Reading an antibody interface one edit at a time: an N-acetyltransferase as target

The target is a protein N-acetyltransferase of the RimJ/RimL family from Thalassobacillus.

Target sequence: MFIETERLHIRTFTLQDAQLLMENKSRFFLEKKINYTKEWPSDGLLAWLPLYVESLEADNQEFGFGPWYTTVRSGTALVGDIGFKAVSFYKEQREISYSVVASKRGRGYAQEAVSALTAWAFNQHISLITAQCDRYNTPSLQVLKKCGYRLYGKEGTILLFKKERNRHE

Starting antibody, heavy and light variable domains, each chain numbered sequentially from its first residue: VH: EVQLQQSGAELVKPGSSVKISCKTSGDTFRYRALNWVKQSHGKSLEWIGNILPFFDKSRYNQKFKGKATLTVDKSSSTAYIQLNSLTSEDSAVYYCARPGSGPDPFRKYYFGYWGQGTTLTVSS VL: DIVMTQSPASLSASVGDTVTITCRASEFIRKYLTWYQQKQGGSPQLLVYAASKLADAVPSRFSGSGSGTQFSLKINRLQPEDFGTYYCQHLKNYRIAFGGGTKLEIK

Computed backbone of the complex, before any changes:
């Protein structure tokens, strides 16, 4: 399953894709026809993938509600990762998380990916998406604001954002 | 820092009802599920249920259905647990609790923040 | 429902001792096991999560281990401030259970 934007393909991990990336990064790049890069996967994504695999094994309806990887539409370059984490007992709420590799930052890719995946989620059973961002991470703050996420609180240095489903806006 | 501030100790008669409050800081209240936990005799911990104010939805441990009712007042960022038809078995410390924030993917699998607890004594 | 069985229910030990507390799950729970410490008069506080990861500011004399159904909390070089009650907890996939607690008394 993938989402196509103006410049991006945003693809969800299958169980096999997640396992392959964790076990053999080079083979993942080769099989997915993505140019090799040292910048990815991050330690954060590698910590995320096992939890996603467990969620899929427990409930195949969790497919698409975990990590996705992002590539340029007209090429083979990796851009980063994006996706959802469960944060409560309520399936209608997810937390969005995203990362762009250093060499691809500053080009609006995160904003494009966040906007597209947010819209996709609101067309599913999701009605509330939250996000968190360190207050010193100015690029990420701008992405959330430009995608219509609104600040609702803070905990230490972490700023807390939300976006509610709006049927047309 | 996150604070979960609970109402003070209650001494009540059997058969009555009591309402215990938990106030949270800022708008974190509306978008975060708040859990309630009973601690009997300073030992056993039991999950009572949770509530997410944004959805106006609550979930209960089956043991506490009919005993506990979880509600919220969004204007004051305050959650409540109401305990009905009180008996000596309801004498306990009641906590509100929730997961924390941050990048650790395991944070949602434990309660990082706890209220100070509210002691309920049901005595004739 | 998942049942968490904690042992021992109480334990007396001297300062400087090493103690081990166990928690057994009624079914396979991987690493979704948390330990809390509750000092007298206080609320439960996070001690160990994901079976073996120490929470911030927790002394390294604490260690958690285990996976699957059997888990342990070990306290080396027991200190007077370690007195209190310890709870294990499982929470995953909308299921939650606490262990019965272990009261640690220092002699």
């Amino acid at each position: 399953m993938f989402i196509e934007t103006e410049r991006l393909h945003i693809r969800t991990f299958t169980l096999q894709d997640a396992q392959l990336l964790m076990e053999n990064k080079s083979r993942f790049f080769l099989e997915k026809k993505i140019n090799y890069t040292k910048e990815w996967p991050s330690d954060g994504l590698l910590a995320w993938l096992p939890l996603y695999v467990e969620s899929l094994e427990a409930d195949n309806q969790e497919f698409g509600f975990g990590p996705w990887y992002t590539t340029v539409r007209s090429g083979t370059a990796l851009v980063g990762d994006i996706g959802f984490k469960a944060v409560s007992f309520y399936k209608e709420q997810r937390e969005i998380s995203y990362s762009v590799v250093a060499s691809k930052r500053g080009r609006g890719y995160a904003q494009e990916a966040v906007s597209a995946l947010t819209a996709w989620a609101f067309n599913q059973h999701i009605s509330l998406i939250t996000a968190q961002c360190d207050r010193y991470n100015t690029p990420s703050l701008q992405v959330l604001k430009k995608c219509g996420y609104r600040l609702y609180g803070k905990e230490g240095t972490i700023l807390l954002f939300k976006k509610e489903r709006n049927r047309h806006e | 820092e996150v604070q979960l501030q609970q109402s003070g100790a209650e001494l009540v008669k059997p058969g009555s009802s009591v309402k215990i409050s938990c106030k949270t800081s800022g708008d974190t209240f509306r978008y975060r599920a708040l859990n309630w936990v009973k601690q009997s005799h300073g030992k056993s911990l039991e999950w009572i249920g949770n509530i997410l104010p944004f959805f106006d939805k609550s979930r209960y441990n089956q043991k506490f259905k009919g005993k506990a009712t979880l509600t919220v007042d969004k204007s004051s960022s305050t959650a409540y647990i109401q305990l009905n038809s009180l008996t000596s078995e309801d004498s306990a410390v009641y906590y509100c609790a929730r997961p924390g924030s941050g990048p650790d993917p395991f944070r949602k699998y434990y309660f990082g923040y706890w209220g100070q607890g509210t002691t309920l004594t049901v005595s004739s | 429902d998942i049942v968490m069985t904690q042992s021992p229910a109480s334990l007396s030990a001297s300062v400087g001792d090493t103690v081990t507390i166990t928690c057994r799950a009624s079914e396979f729970i991987r690493k979704y096991l948390t330990w809390y410490q509750q000092k007298q008069g206080g609320s439960p506080q996070l001690l160990v999560y994901a079976a073996s990861k120490l929470a911030d500011a927790v002394p390294s004399r604490f260690s958690g281990s285990g996976s699957g159904t059997q888990f342990s909390l070990k306290i080396n070089r027991l200190q007077p401030e370690d007195f209190g009650t310890y709870y294990c907890q499982h929470l995953k996939n909308y299921r939650i259970a606490f262990g019965g607690g272990t009261k640690l008394e220092i002699k």

Every structure and every outcome described here comes from a computer model's prediction; none of it has been measured in the laboratory.

The first design carries heavy K108P + light L91P. Once the pair is introduced, the starting antibody is predicted to become a tighter binder, so both edits are kept and the result is the template, the running best for what follows. In heavy CDR-H3, K108 reached the backbone of the target's A86 with a side-chain hydrogen bond; P108 instead rests against A86 and V87. In light CDR-L3, L91 touched the target's F89 and P91 touches nothing steadily. Proline's nonpolar ring probably suits the nonpolar A86 and V87, though the two edits were not tested apart.

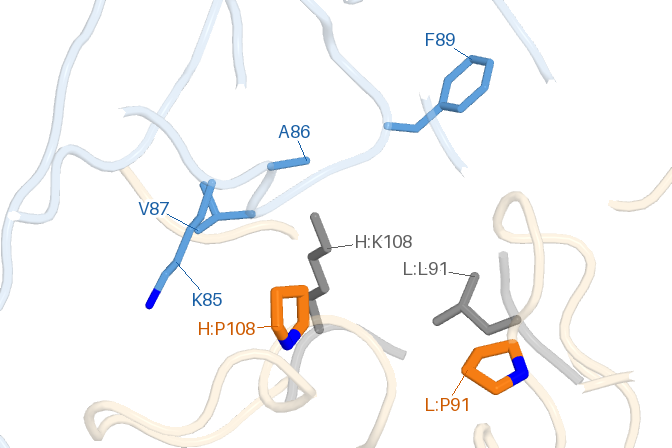
Heavy K108P and light L91P in close-up, with the old side chains gray, the new ones orange and the target's K85, A86, V87 and F89 blue. Each close-up shows one of several predicted models, with close polar atoms joined by dashes; the discussion ignores those that don't recur across predictions.

The next design makes heavy G102I + heavy Y113H, both in CDR-H3. With them in place, the target is predicted to be engaged about as well as by the template, which stays as it was. G102 gave a backbone hydrogen bond to the target's Q132, and I102 has no steady contact. Residue 113 only grazes the target's E155, as tyrosine or as histidine. Heavy F55 also settles against the target's Y90, which may offset the lost hydrogen bond.

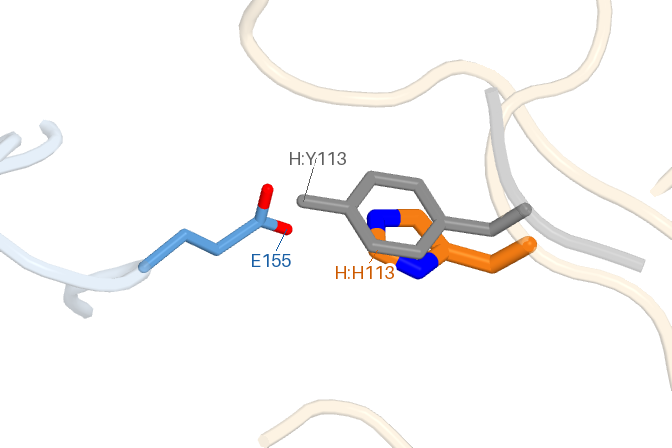
Heavy Y113H in close-up, with the target's E155.

Now heavy L52W + heavy K57I, in CDR-H2, are joined by heavy G100Y in CDR-H3. Introducing the three is predicted to lower affinity for the target by a large margin, and the template is unchanged. In the template, L52 lies on the target's Y90, while K57 makes a salt bridge with E92 and a backbone hydrogen bond to Y90. The model does not place the new design reliably, so its contacts cannot be read. One likely factor is that isoleucine has no charge with which to answer E92.

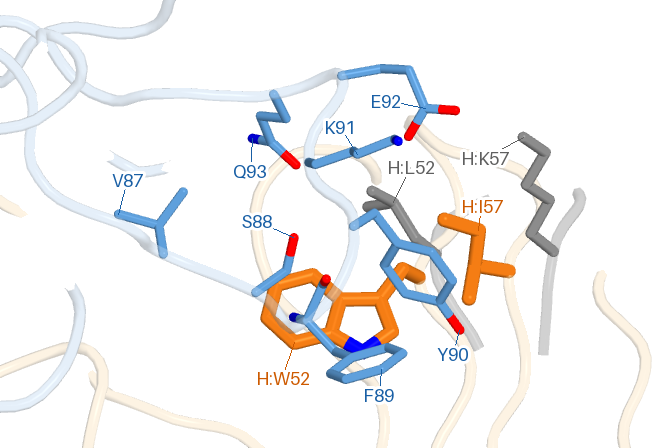
Heavy L52W and K57I, laid onto the earlier design's pose, with the target's V87, S88, F89, Y90, K91, E92 and Q93.

Heavy F55Y in CDR-H2 + heavy P108Y in CDR-H3 come next. Here is the predicted call: binding is far down, and the template stands. F55 packed against the target's E92 and Q93. Y55 touches Y90, E92 and S127, with side-chain hydrogen bonds to S127 and to the backbones of E92 and L128. Y108 keeps V87, gives up A86 and gains a hydrogen bond to E95. Elsewhere, heavy P105 loses the target's L51 and T28 loses Y152. The new contacts look favorable, so they do not explain the size of the fall.

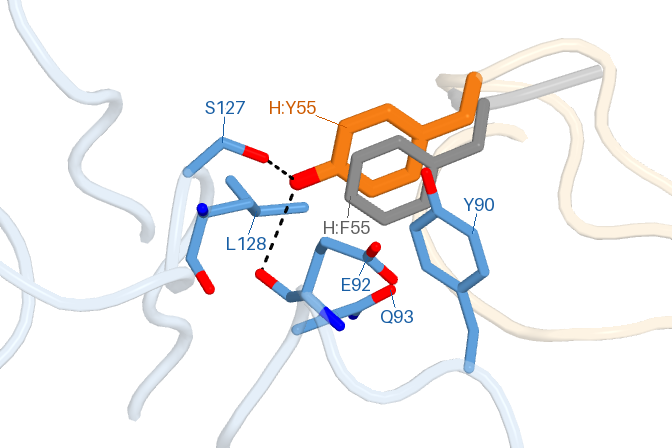
Heavy F55Y in close-up, with the target's Y90, E92, Q93, S127 and L128.

The following design combines heavy G102Q in CDR-H3 + light Y32D in CDR-L1 + light Y94H in CDR-L3. Following these edits, the target is predicted to be bound worse than by the template, which is retained. Q102 loses the backbone hydrogen bond to the target's Q132. Light Y32 packed on L51 and E54 and hydrogen-bonded to E54; D32 holds neither. H94 only grazes F89, where Y94 packed. A negative aspartate is probably a poor neighbor for the target's negative E54, but the three edits share the result.

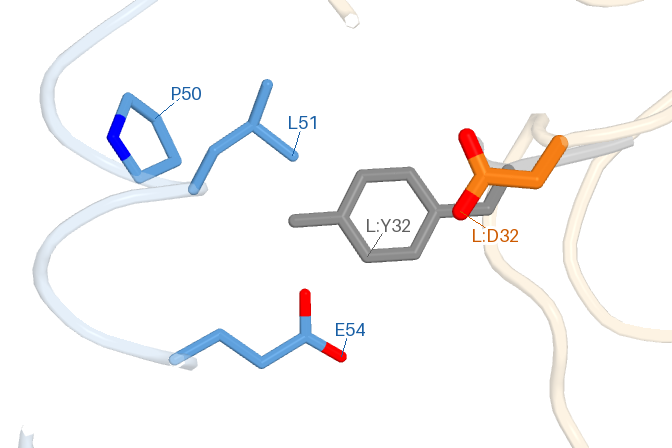
Light Y32D in close-up, with the target's P50, L51 and E54.

Two neighbors in CDR-H1 change next: heavy R32F + heavy A33P. Once they are introduced, the design is predicted to become a tighter binder, and it becomes the new template with both edits carried forward. R32 had a salt bridge with the target's E155; F32 gives that up and packs on L160. A33 barely met S88, whereas P33 rests on V87 and S88. Heavy N50 also gains a hydrogen bond to S88. The likely gain is nonpolar surface meeting nonpolar L160 and V87, though the shares of the two edits are unknown.

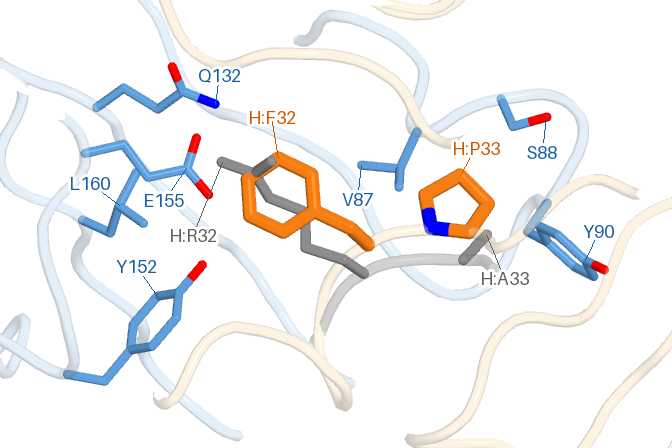
Heavy R32F and A33P in close-up, with the target's V87, S88, Y90, Q132, Y152, E155 and L160.

Heavy Y31S in CDR-H1 + heavy N50K in CDR-H2 are tried on this template. With them in place, the target is predicted to be engaged much worse than by the template, so neither is kept. Y31 packed on the target's L128, Y152 and K162 and hydrogen-bonded to K162. S31 keeps its backbone hydrogen bond to Q93 but touches only Y152 besides. N50 bonded to S88 and Y90; K50 loses both and lies on F89. Serine is probably too small to replace the tyrosine's broad contact.

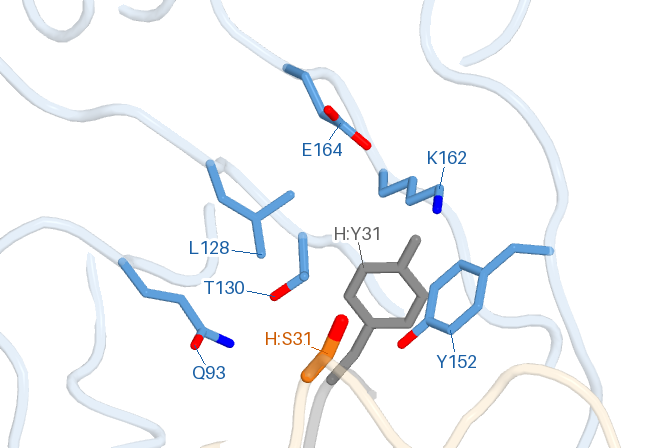
Heavy Y31S in close-up, with the target's Q93, L128, T130, Y152, K162 and E164.

The next design makes heavy R30L in CDR-H1 + heavy S58T in CDR-H2 + heavy G112T in CDR-H3. Introducing them is predicted to raise affinity for the target, and all three pass into a new template. None gains a steady contact of its own: residues 30 and 112 have none before or after, and residue 58 merely grazes the target's Y90. The visible changes lie elsewhere, where the side chains of heavy R59 and Y109 now hydrogen-bond to the backbones of F89 and S88. These may contribute, but the contacts do not show which edit matters.

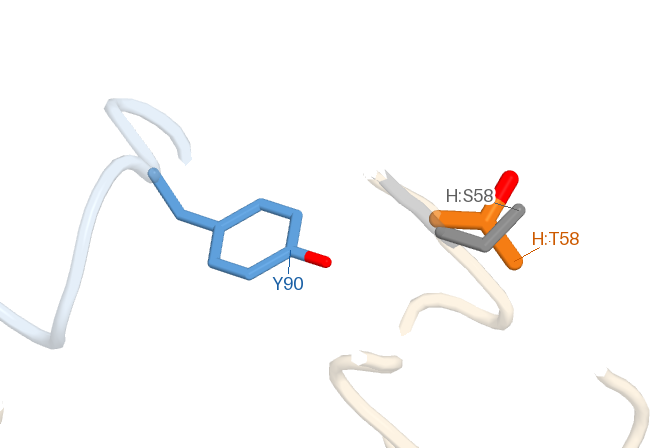
Heavy S58T in close-up, with the target's Y90.

Heavy D27V in CDR-H1 + heavy N50T + heavy R59M, both in CDR-H2, follow. Here is the predicted call: binding is about flat, and the template stays. V27 grazes the target much as D27 did. T50 loses the hydrogen bonds to S88 and Y90 and packs on F89. M59 also keeps F89 but loses hydrogen bonds to F89 and Y90. Heavy L52, F55 and K57 pick up packing on S88, Y90 and F89 respectively, which may make up for the lost polar contacts.

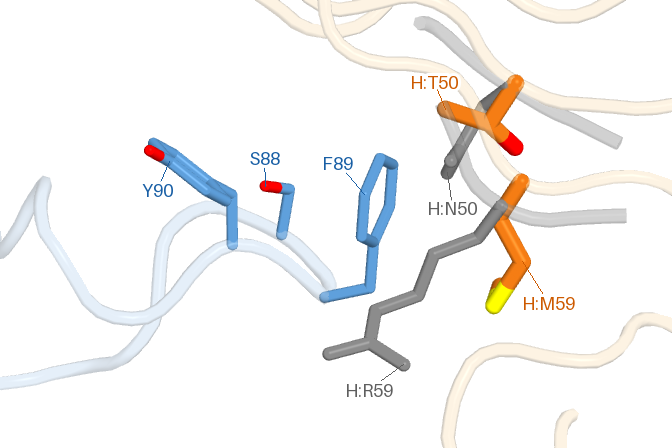
Heavy N50T and R59M in close-up, with the target's S88, F89 and Y90.

Another design carries heavy T28Y in CDR-H1 + heavy L52W + heavy R59Y in CDR-H2. Following these edits, the target is predicted to be bound far worse than by the template, which does not change. Y28 gains packing on the target's G153, K154 and L160 and a hydrogen bond to the backbone of K154. W52 keeps Y90 and Q93 and adds S88; Y59 keeps its packing but loses its hydrogen bonds. Meanwhile heavy P33 leaves V87 and S88, and N50 loses its bond to S88. Tryptophan's bulk may be crowding these neighbors.

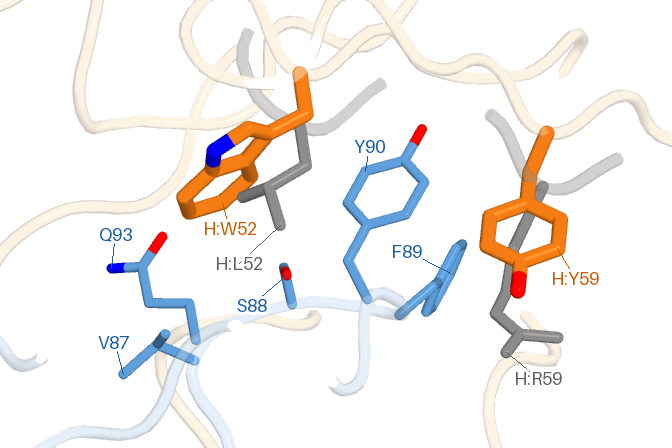
Heavy L52W and R59Y in close-up, with the target's V87, S88, F89, Y90 and Q93.

Heavy L52Y in CDR-H2 is now paired with heavy S101Y in CDR-H3. Once both are introduced, the design is predicted to become a much weaker binder, and the template is kept. Y52 packs on the target's F89 and Y90 but misses Q93. Y101 still packs on E155 and I158 and hydrogen-bonds to the backbone of E155. The losses fall nearby: heavy Y31 drops its backbone hydrogen bond to Q93, P33 leaves V87 and W47 leaves F89. Both new side chains are larger, which may disturb the fit around them.

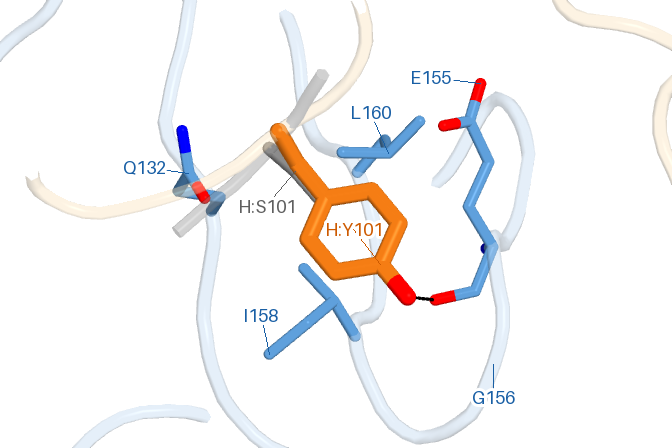
Heavy S101Y in close-up, with the target's Q132, E155, G156, I158 and L160.

Next come heavy Y31Q in CDR-H1 + heavy Y109N in CDR-H3. With them in place, the target is predicted to be engaged much worse than by the template, which remains. Q31 keeps the backbone hydrogen bond to Q93 and the packing on Y152, and touches T130, but loses L128 and K162. Y109 packed on S88 and F89 and bonded to the backbone of S88; N109 only skims them. Each edit removes an aromatic ring from the interface, a probable cause of the drop.

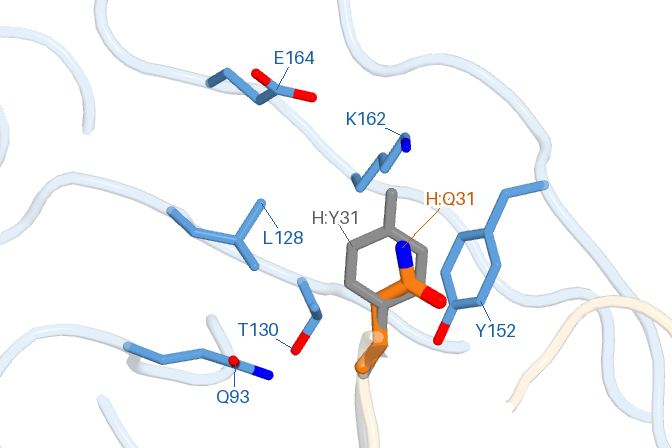
Heavy Y31Q in close-up, with the target's Q93, L128, T130, Y152, K162 and E164.

Heavy G102K + heavy R107M, in CDR-H3, are combined with light Y32H in CDR-L1. Introducing them is predicted to lower affinity for the target by a large margin, leaving the template in place. K102 loses the backbone hydrogen bond to Q132, and M107 loses the salt bridge R107 made with E95. Light H32 keeps L51 but gives up P50 and a hydrogen bond to the backbone of A47. Uncharged methionine cannot pair with E95, which probably accounts for part of the loss.

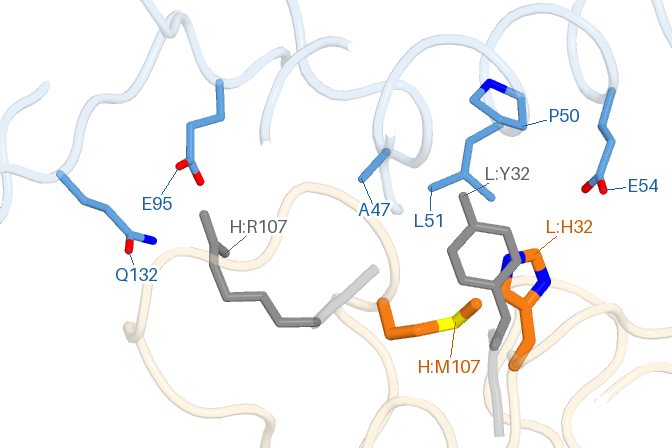
Light Y32H and heavy R107M in close-up, with the target's A47, P50, L51, E54, E95 and Q132.

The following design has heavy Y31S in CDR-H1 + heavy F106Y in CDR-H3 + light Y32F in CDR-L1. Here is the predicted call: binding is down, and the template holds. S31 again keeps Q93 and Y152 while losing the target's L128 and K162. Y106 packs on L51 just as F106 did. Light F32 keeps L51 but loses P50 and the hydrogen bond to the backbone of A47. Phenylalanine has no hydroxyl for that bond, so its loss, along with the smaller residue 31, may explain the decline.

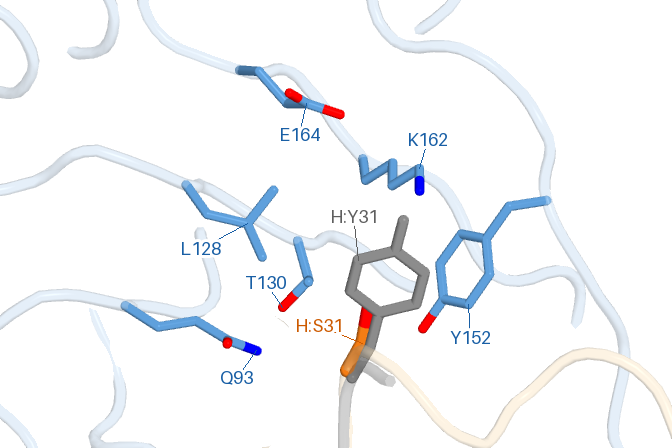
Heavy Y31S in close-up, with the target's Q93, L128, T130, Y152, K162 and E164.

Heavy F32V in CDR-H1 + heavy L52I in CDR-H2 are then made together. Following these edits, the target is predicted to be bound worse than by the template, which is unchanged. V32 no longer reaches L160. I52 keeps Y90 and adds S88 and F89, but loses Q93. Heavy T28 gains contact with E155 and L160, while P33 leaves V87, W47 leaves F89 and N50 loses its bond to S88. Valine is probably too small to fill the place of phenylalanine.

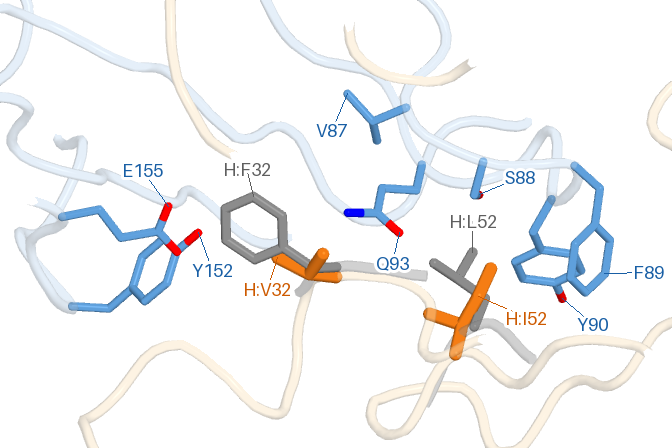
Heavy L52I and F32V in close-up, with the target's V87, S88, F89, Y90, Q93, Y152 and E155.

Heavy T28H in CDR-H1 + heavy S101E in CDR-H3 are tried together. Once they are introduced, the design is predicted to become a much weaker binder, and the template stays. H28 gains a hydrogen bond to the backbone of the target's K154. E101 keeps the backbone hydrogen bond to E155 and packs on Q132, E155 and L160, but it sits close to E95, a like charge. Adding a negative side chain beside E95 and E155 is the likeliest trouble.

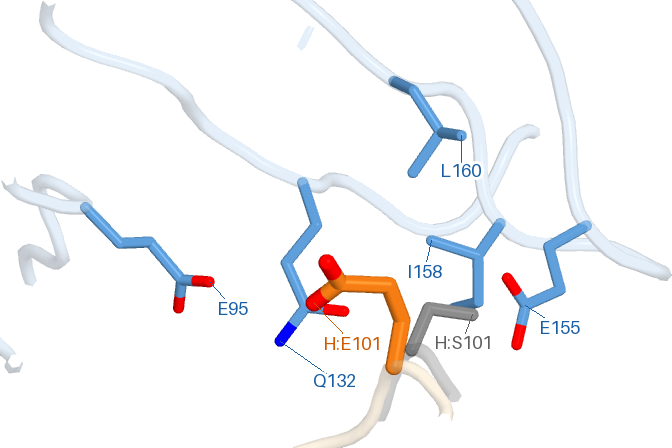
Heavy S101E in close-up, with the target's E95, Q132, E155, I158 and L160.

The best design overall is therefore the template carrying heavy R30L, R32F, A33P, S58T, K108P and G112T with light L91P. It is predicted to bind far better than the starting antibody.

Final antibody, heavy and light variable domains: VH: EVQLQQSGAELVKPGSSVKISCKTSGDTFLYFPLNWVKQSHGKSLEWIGNILPFFDKTRYNQKFKGKATLTVDKSSSTAYIQLNSLTSEDSAVYYCARPGSGPDPFRPYYFTYWGQGTTLTVSS VL: DIVMTQSPASLSASVGDTVTITCRASEFIRKYLTWYQQKQGGSPQLLVYAASKLADAVPSRFSGSGSGTQFSLKINRLQPEDFGTYYCQHPKNYRIAFGGGTKLEIK

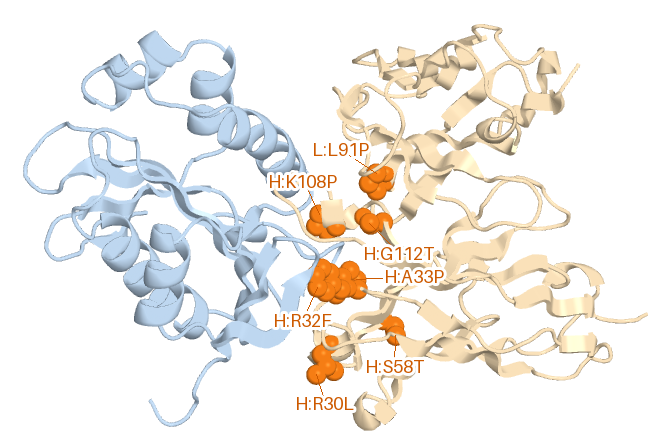
The whole final complex, with the target pale blue, the binder pale orange and the side chains that differ from the start shown as orange spheres.

What the predictions favor on this target is a mostly heavy-chain interface of aromatic and nonpolar side chains, with charges placed opposite the target's acids. At heavy 31, keep tyrosine for L128, Y152 and K162: serine and glutamine both came with losses. At 32, phenylalanine suits L160 better than valine appears to, and proline at 33 suits V87 and S88. At 52, leucine is the safe choice, since tryptophan, tyrosine and isoleucine all appeared in weaker designs. Keep K57 facing E92 and R107 facing E95.

In CDR-H3, a small S101 beside E155 is favored over tyrosine or glutamate, proline at 108 over tyrosine, and Y109 over asparagine. On the light chain, Y32 serves the helix around A47, P50 and L51 better than aspartate, histidine or phenylalanine. Some positions are more forgiving: N50T and R59M were tolerated together, as was G102I, although lysine at 50 and glutamine or lysine at 102 came with losses. Avoid added negative charge near E54, E95 and E155, and avoid bulk at 52 and 101. Nearly all of these edits were tested in company, so each lesson is a lean rather than a proof.